# A helical minibinder against molybdopterin adenylyltransferase

The target is molybdopterin adenylyltransferase, a bacterial enzyme of molybdenum cofactor biosynthesis.

Target sequence: MSSPWPTALLVVSDRAARGERADETAEALRPVLAEHGFDLVHVRVVPDEREAIAVALHASARTHAVVLTTGGTGVAARDVTPEATREVLDVEVPGLGETMRARSLEKTPHALGSRALGGFMGGSLVLNLPGRPSGAVECFLFVAPALSHLIRVRRGPVSDSSHGEADRG

Starting binder, 85 residues: QFFDDEEGALAMTRRSRRLLRRIRFRYRRRVRNGTATEADLETLEEVEELERADRENGNETEEEAEELEEEVEEEEEEEEEEERQ

The site centres on a target helix bearing Glu51, Val55, His58 and Ala59, flanked by Arg44 and the stretch from Glu87 to Asp90. The binder meets it with its second and third helices. All structures and outcomes here are computed predictions, not measurements.

Each step swaps residues in the running best, initially the starting binder. Swapped residues are always the binder's, and the partners they touch are the target's.

## Step 1

Aspartate goes in place of Phe3, which grazes Gly123, and phenylalanine in place of Glu46, which forms a salt bridge with Arg44 and packs against Val55 and Ala59. The result is a large predicted loss, and the starting binder stays. No reliable binding mode emerges, plausibly because an aromatic ring cannot replace the charge pairing with Arg44.

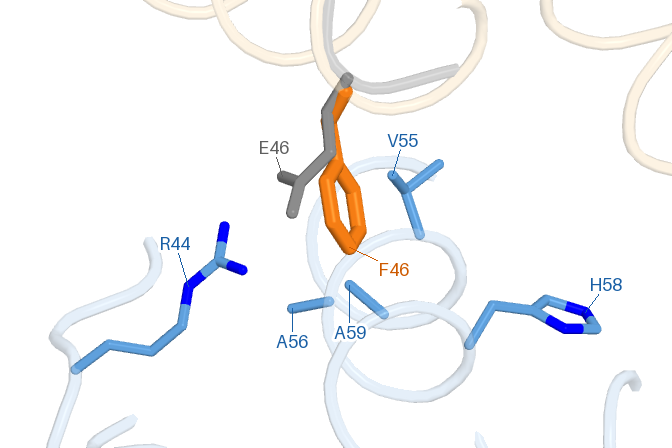
Phenylalanine in place of Glu46, overlaid on the earlier pose near Arg44, Val55 and Ala59, with the old side chain gray, the new one orange and target residues blue. The close-ups each come from a single predicted structure, whose polar contacts are dashed; the text follows the consensus of the predictions, so the two can differ.

## Step 2

Glutamine replaces Ala9, phenylalanine Arg15, histidine Arg22 and leucine Ile23. Ala9 has no steady partner, but Arg15 hydrogen-bonds to the backbone of Glu87 and Leu89 and pairs with Asp90. Arg22 pairs with Glu87, and Ile23 rests on Glu51 and Val55.

Predicted binding is much weaker, and the swaps are dropped. The model cannot place the variant confidently. Losing the hydrogen-bond donor at position 15 is one likely cause.

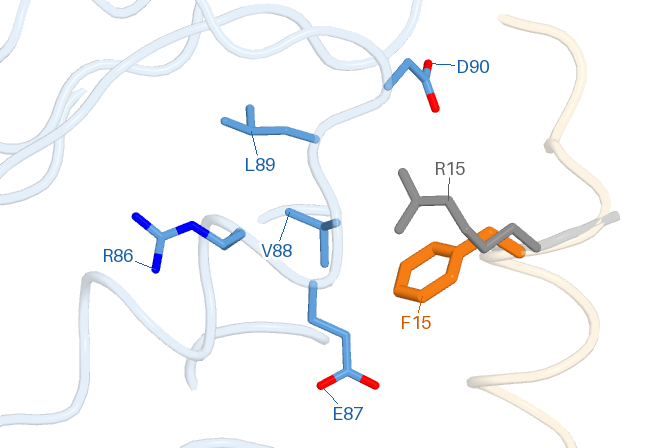
Phenylalanine in place of Arg15, overlaid on the earlier pose beside Glu87, Leu89 and Asp90.

## Step 3

Aspartate takes the place of Phe2, which has no lasting contact, and tyrosine that of Ala53, which brushes Arg62. Predicted binding is essentially unchanged, so the starting binder remains. Tyr53 lies against Arg62, but this peripheral contact appears to add little.

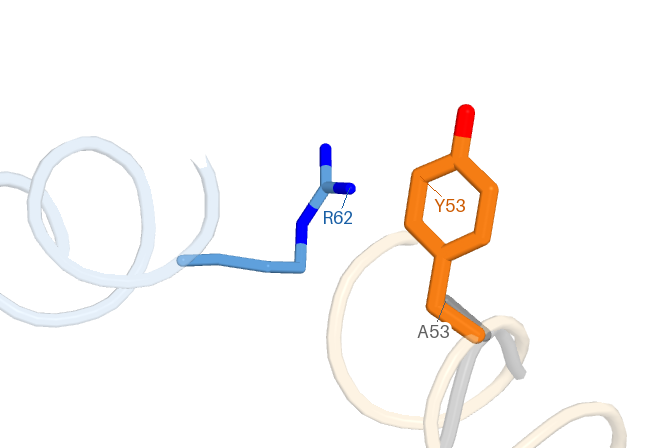
Tyrosine in place of Ala53, beside Arg62.

## Step 4

This step puts aspartate in place of Phe3 and histidine in place of Ser16, which only skim Gly123 and His58, respectively. The pair is predicted to strengthen binding and becomes the running best.

Asp3 has no steady contact, while His16 packs against His58 and Met121 and hydrogen-bonds to Asp90 and the Val88 backbone. Its ring probably helps by filling space while satisfying polar partners. The binder also shifts, bringing its Asp40 near the like-charged Glu49.

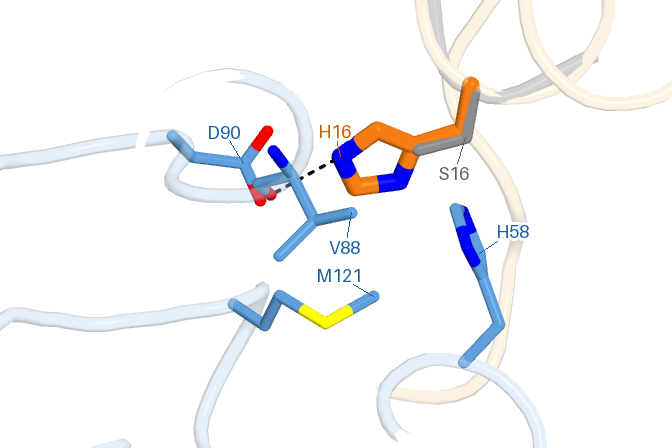
Histidine in place of Ser16, among His58, Val88, Asp90 and Met121.

## Step 5

Phenylalanine returns in place of Asp3 and leucine replaces Glu7, neither of which has a regular partner. Tryptophan replaces Arg22, the partner of Glu87, and asparagine replaces Ala39, which grazes Pro47. The predicted effect is positive, and all four swaps carry forward.

Asn39 packs on Pro47 and hydrogen-bonds to Glu49, which may explain the gain. Trp22 merely brushes Glu51. The pose moves, and the binder gives up the salt bridges of Arg22 and Arg26 and the contact of Ile23 with Val55.

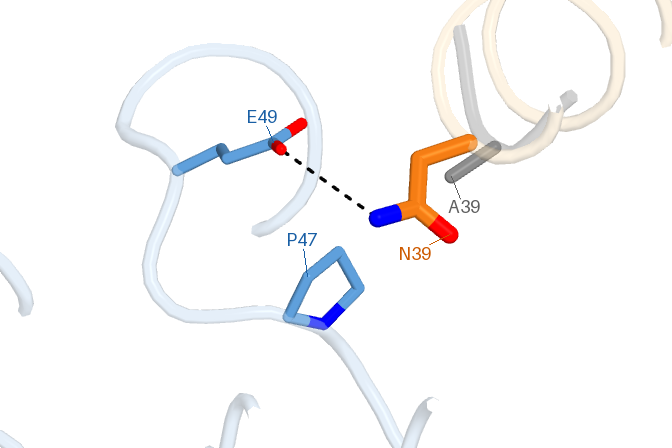
Asparagine in place of Ala39, beside Pro47 and Glu49.

## Step 6

Methionine replaces Arg15, which holds the stretch from Glu87 to Asp90, and lysine replaces Ile23, which rests on Glu51. Tyrosine replaces Glu46, the partner of Arg44 and Val55, and lysine replaces Leu50, which covers Ala59.

A large predicted loss rules the set out. No dependable pose is found, perhaps because polar anchors vanish while charges enter packed positions.

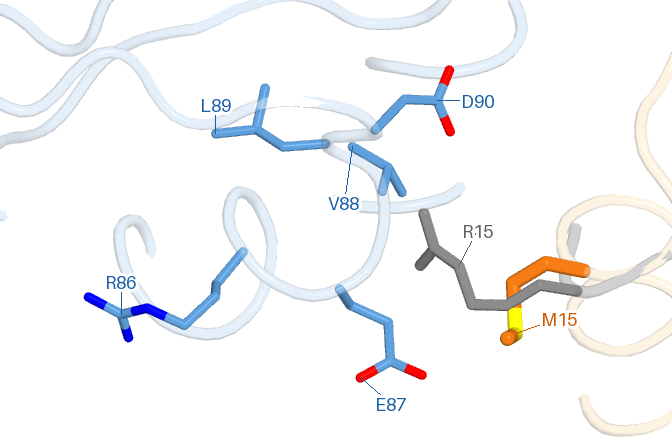
Methionine in place of Arg15, overlaid on the earlier pose near Glu87, Leu89 and Asp90.

## Step 7

Isoleucine goes in place of Gln1, which has no steady contact, and asparagine in place of Tyr27, which lies against Glu51. Predicted binding is weaker, and neither is kept. The pose shifts and neither new residue engages the target, suggesting that asparagine is too short to replace the ring.

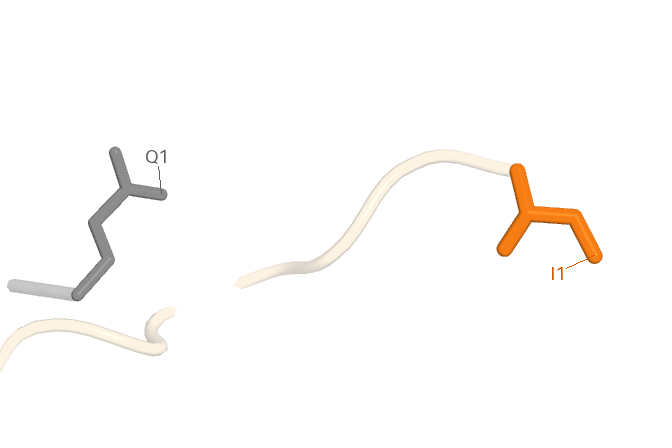
Isoleucine in place of Gln1, with the old binder overlaid on the new pose and no target residue close enough to draw.

## Step 8

Alanine replaces Phe2, which lacks a partner, and phenylalanine replaces His16, which touches His58 and Met121 and bonds to the Val88 backbone. The swaps are predicted to weaken binding greatly and are discarded.

Phe16 packs against Ala54 and His58 but cannot hydrogen-bond. In the altered pose, the binder's Arg15 loses its hold on Glu87, Leu89 and Asp90. New contacts with Arg44 and Glu51 apparently fail to compensate.

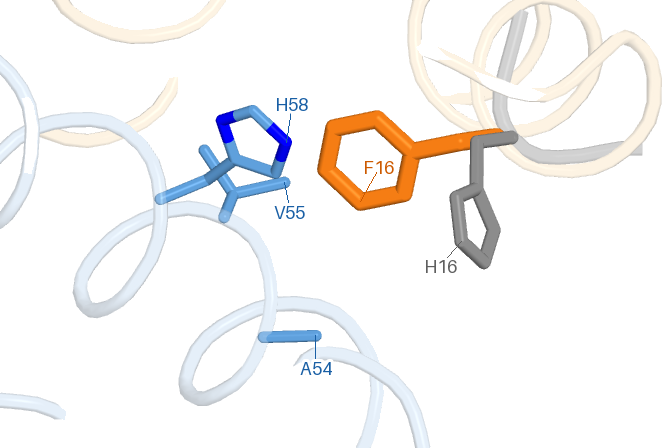
Phenylalanine in place of His16 near Ala54, Val55 and His58, with the old binder overlaid on the new pose.

## Step 9

Leucine replaces both Phe2 and Met12, aspartate replaces Glu46, and isoleucine replaces the binder's own Glu51. Met12 rests on His58 and Glu46 engages Arg44 and Val55, while the others have no steady contact. The predicted effect is strongly negative, so the running best stands.

Leu12 scarcely reaches His58, and Asp46 keeps the salt bridge but trades Val55 for Ala59. The binder moves and gains some contacts, but Arg15 loses Leu89 and Asp90, and His16 loses its bond to Val88, which probably costs more.

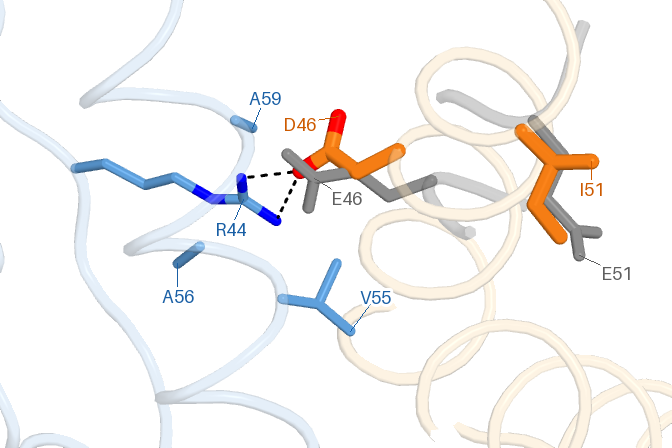
Aspartate in place of Glu46 and isoleucine in place of the binder's Glu51, with Arg44, Val55 and Ala59 of the target.

## Step 10

Lysine goes in place of Arg15, which bonds to Glu87, Leu89 and Asp90, and phenylalanine in place of Tyr27, which packs on Glu51. This brings a predicted gain and a new running best.

Lys15 keeps the backbone hydrogen bonds without the Asp90 salt bridge, and Phe27 still covers Glu51. That salt bridge and the tyrosine hydroxyl thus seem dispensable, though the contacts do not explain the gain.

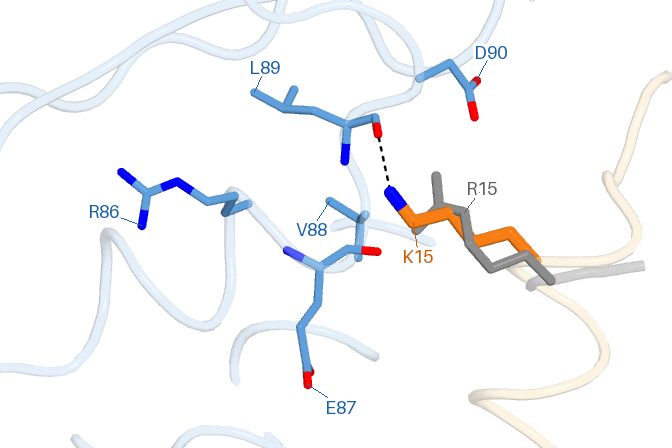
Lysine in place of Arg15, beside Glu87, Leu89 and Asp90.

## Step 11

Aspartate replaces Glu46, the partner of Arg44 and Val55, and arginine replaces Glu67, which has no lasting contact. Predicted binding is far weaker, and the variant is set aside.

Asp46 still pairs with Arg44 but leaves Val55. The pose shifts, His16 loses its bond to Asp90, and Asn39 lets go of Glu49. The shorter acid may pull the binder out of register.

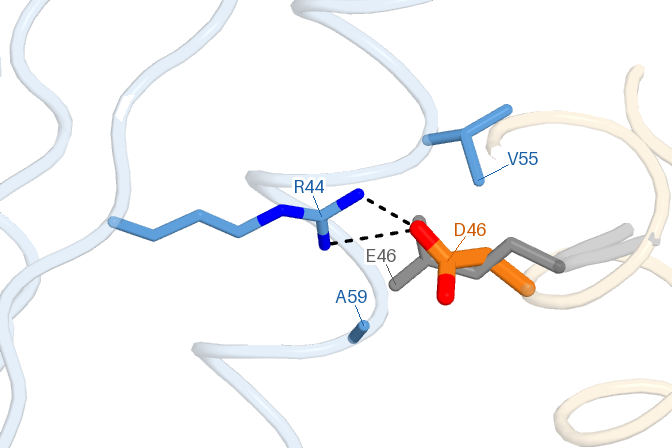
Aspartate in place of Glu46, near Arg44, Val55 and Ala59.

## Step 12

Lysine replaces Asp4, which has no regular partner, and threonine replaces His16, which nestles among His58, Val88, Asp90 and Met121. The outcome is a predicted loss, so neither stays. Thr16 touches only His58 and seems too short to reach histidine's hydrogen-bond partners.

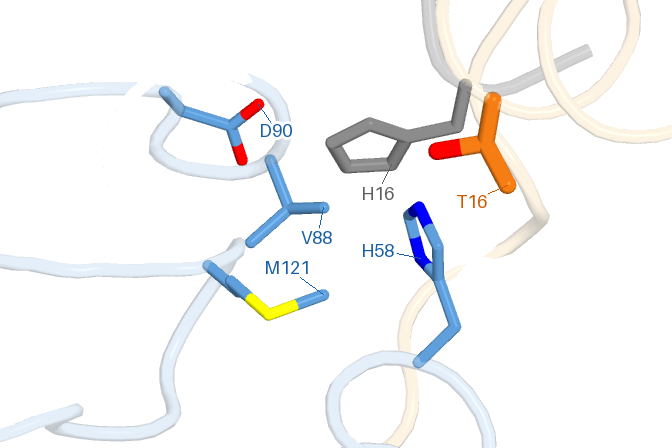
Threonine in place of His16, with His58, Val88, Asp90 and Met121.

## Step 13

Asparagine goes in place of Asp5, which grazes Arg155, and aspartate in place of Glu46, which contacts Arg44 and Val55. The pair is predicted to weaken binding sharply and is dropped. Both residues keep those partners, Asn39 stops packing on Glu49, and Leu50 gains Arg62. Such small changes do not explain the size of the loss.

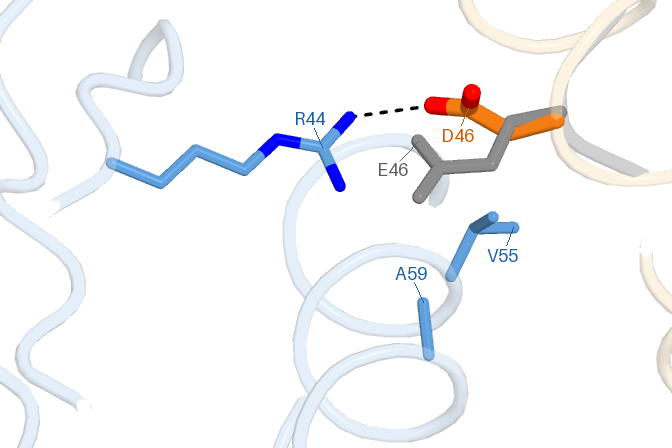
Aspartate in place of Glu46, beside Arg44, Val55 and Ala59.

## Step 14

Alanine replaces Phe3 and isoleucine Leu7, both without steady partners. Leucine replaces Ile23, which rests on Glu51, and methionine replaces Asp40, which sits near the like-charged Glu49. A large predicted loss leaves the running best in place.

Ala3 and Ile7 brush Val158 and Arg155, respectively, Leu23 keeps Glu51, and the charge clash disappears. The contacts offer no clear cause.

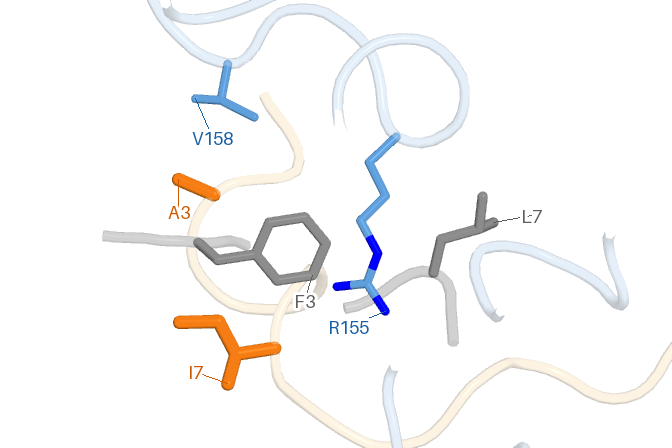
Isoleucine in place of Leu7 and alanine in place of Phe3 near Arg155 and Val158, with the old binder overlaid on the new pose.

## Step 15

Valine replaces Gly8, which skims Arg62 and Arg155, and glycine replaces Asn57, which has no steady contact. Glutamate replaces Ile23 and alanine Phe27, both of which pack on Glu51.

The predicted effect is strongly negative, and nothing is kept. The model finds no convincing pose. Stripping the cover from Glu51 and setting a like charge beside it is a plausible reason.

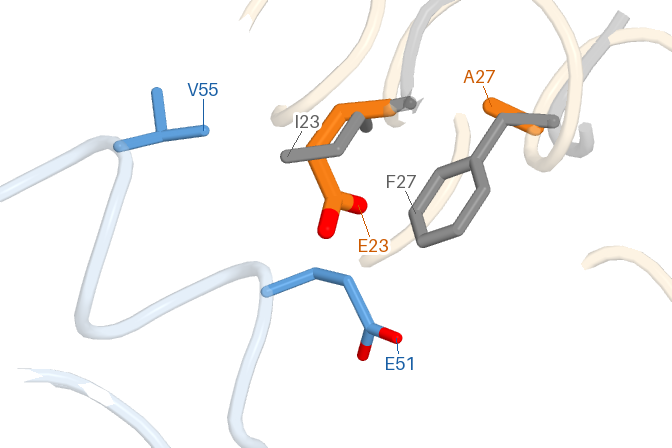
Glutamate in place of Ile23 and alanine in place of Phe27, overlaid on the earlier pose near Glu51 and Val55.

## Step 16

Tryptophan replaces Asp4 and phenylalanine Leu7, neither steadily engaged. Aspartate replaces Glu46, which contacts Arg44 and Val55, and isoleucine replaces Leu50, which covers His58 and Ala59. Predicted binding is much weaker, so the set is discarded.

Trp4 finds Pro6, Thr63 and His64, and Ile50 adds Arg62. However, the pose shifts, Asp46 leaves Val55, and Asn39 loses Glu49. Added packing at the edge apparently cannot offset this.

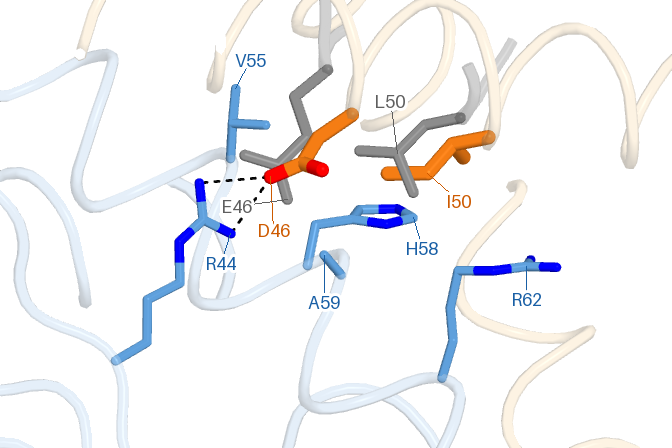
Isoleucine in place of Leu50 and aspartate in place of Glu46, with Arg44, Val55, His58, Ala59 and Arg62.

## Step 17

Histidine goes in place of Asp40, near Glu49, and aspartate in place of Glu46, against Arg44 and Val55. The predicted loss is large, and the running best is unchanged.

His40 removes the charge clash and Asp46 keeps its partners, so the contacts leave the loss unexplained. Every variant with Asp46 fares much worse, which suggests that side-chain length matters, although that swap is never made alone.

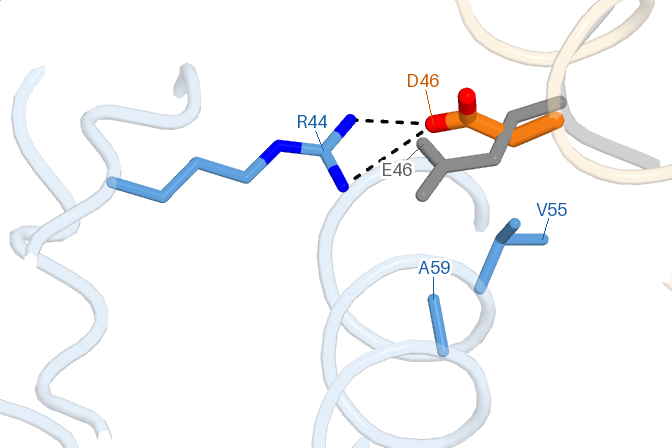
Aspartate in place of Glu46, with Arg44, Val55 and Ala59.

## What the target favors

The overall best is the design from step 10, which carries Leu7, Lys15, His16, Trp22, Phe27 and Asn39. Its interface is modelled with confidence, and its predicted binding is much stronger than that of the starting binder.

Final sequence: QFFDDELGALAMTRKHRRLLRWIRFRFRRRVRNGTATENDLETLEEVEELERADRENGNETEEEAEELEEEVEEEEEEEEEEERQ

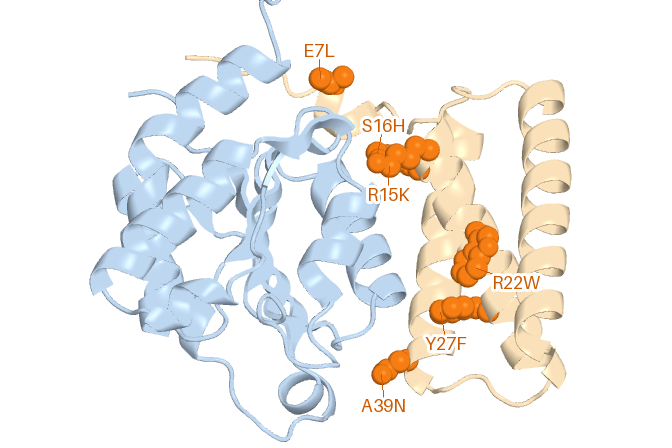
The final complex, with the target pale blue, the binder pale orange and side chains that differ from the start as orange spheres.

Most swaps come in groups, so preferences at single positions are inferences. The predictions favor a long, positively charged donor at binder position 15 for the backbone of Glu87 and Leu89, and histidine at 16 to combine packing on His58 and Met121 with hydrogen bonds to Val88 and Asp90. They favor glutamate at 46, facing Arg44 and Val55, and asparagine at 39, facing Pro47 and Glu49.

Around these polar anchors, the best design packs Leu19 on Glu87, Ile23 and an aromatic ring at 27 on Glu51, Thr43 and Val47 on Val55, and Leu50 on His58 and Ala59.

The predictions disfavor nonpolar residues at 15, phenylalanine or threonine at 16, small residues at 27, charges at 23, and aspartate or aromatic rings at 46. Extra contacts at the rim bring no evident benefit when these central positions are disturbed.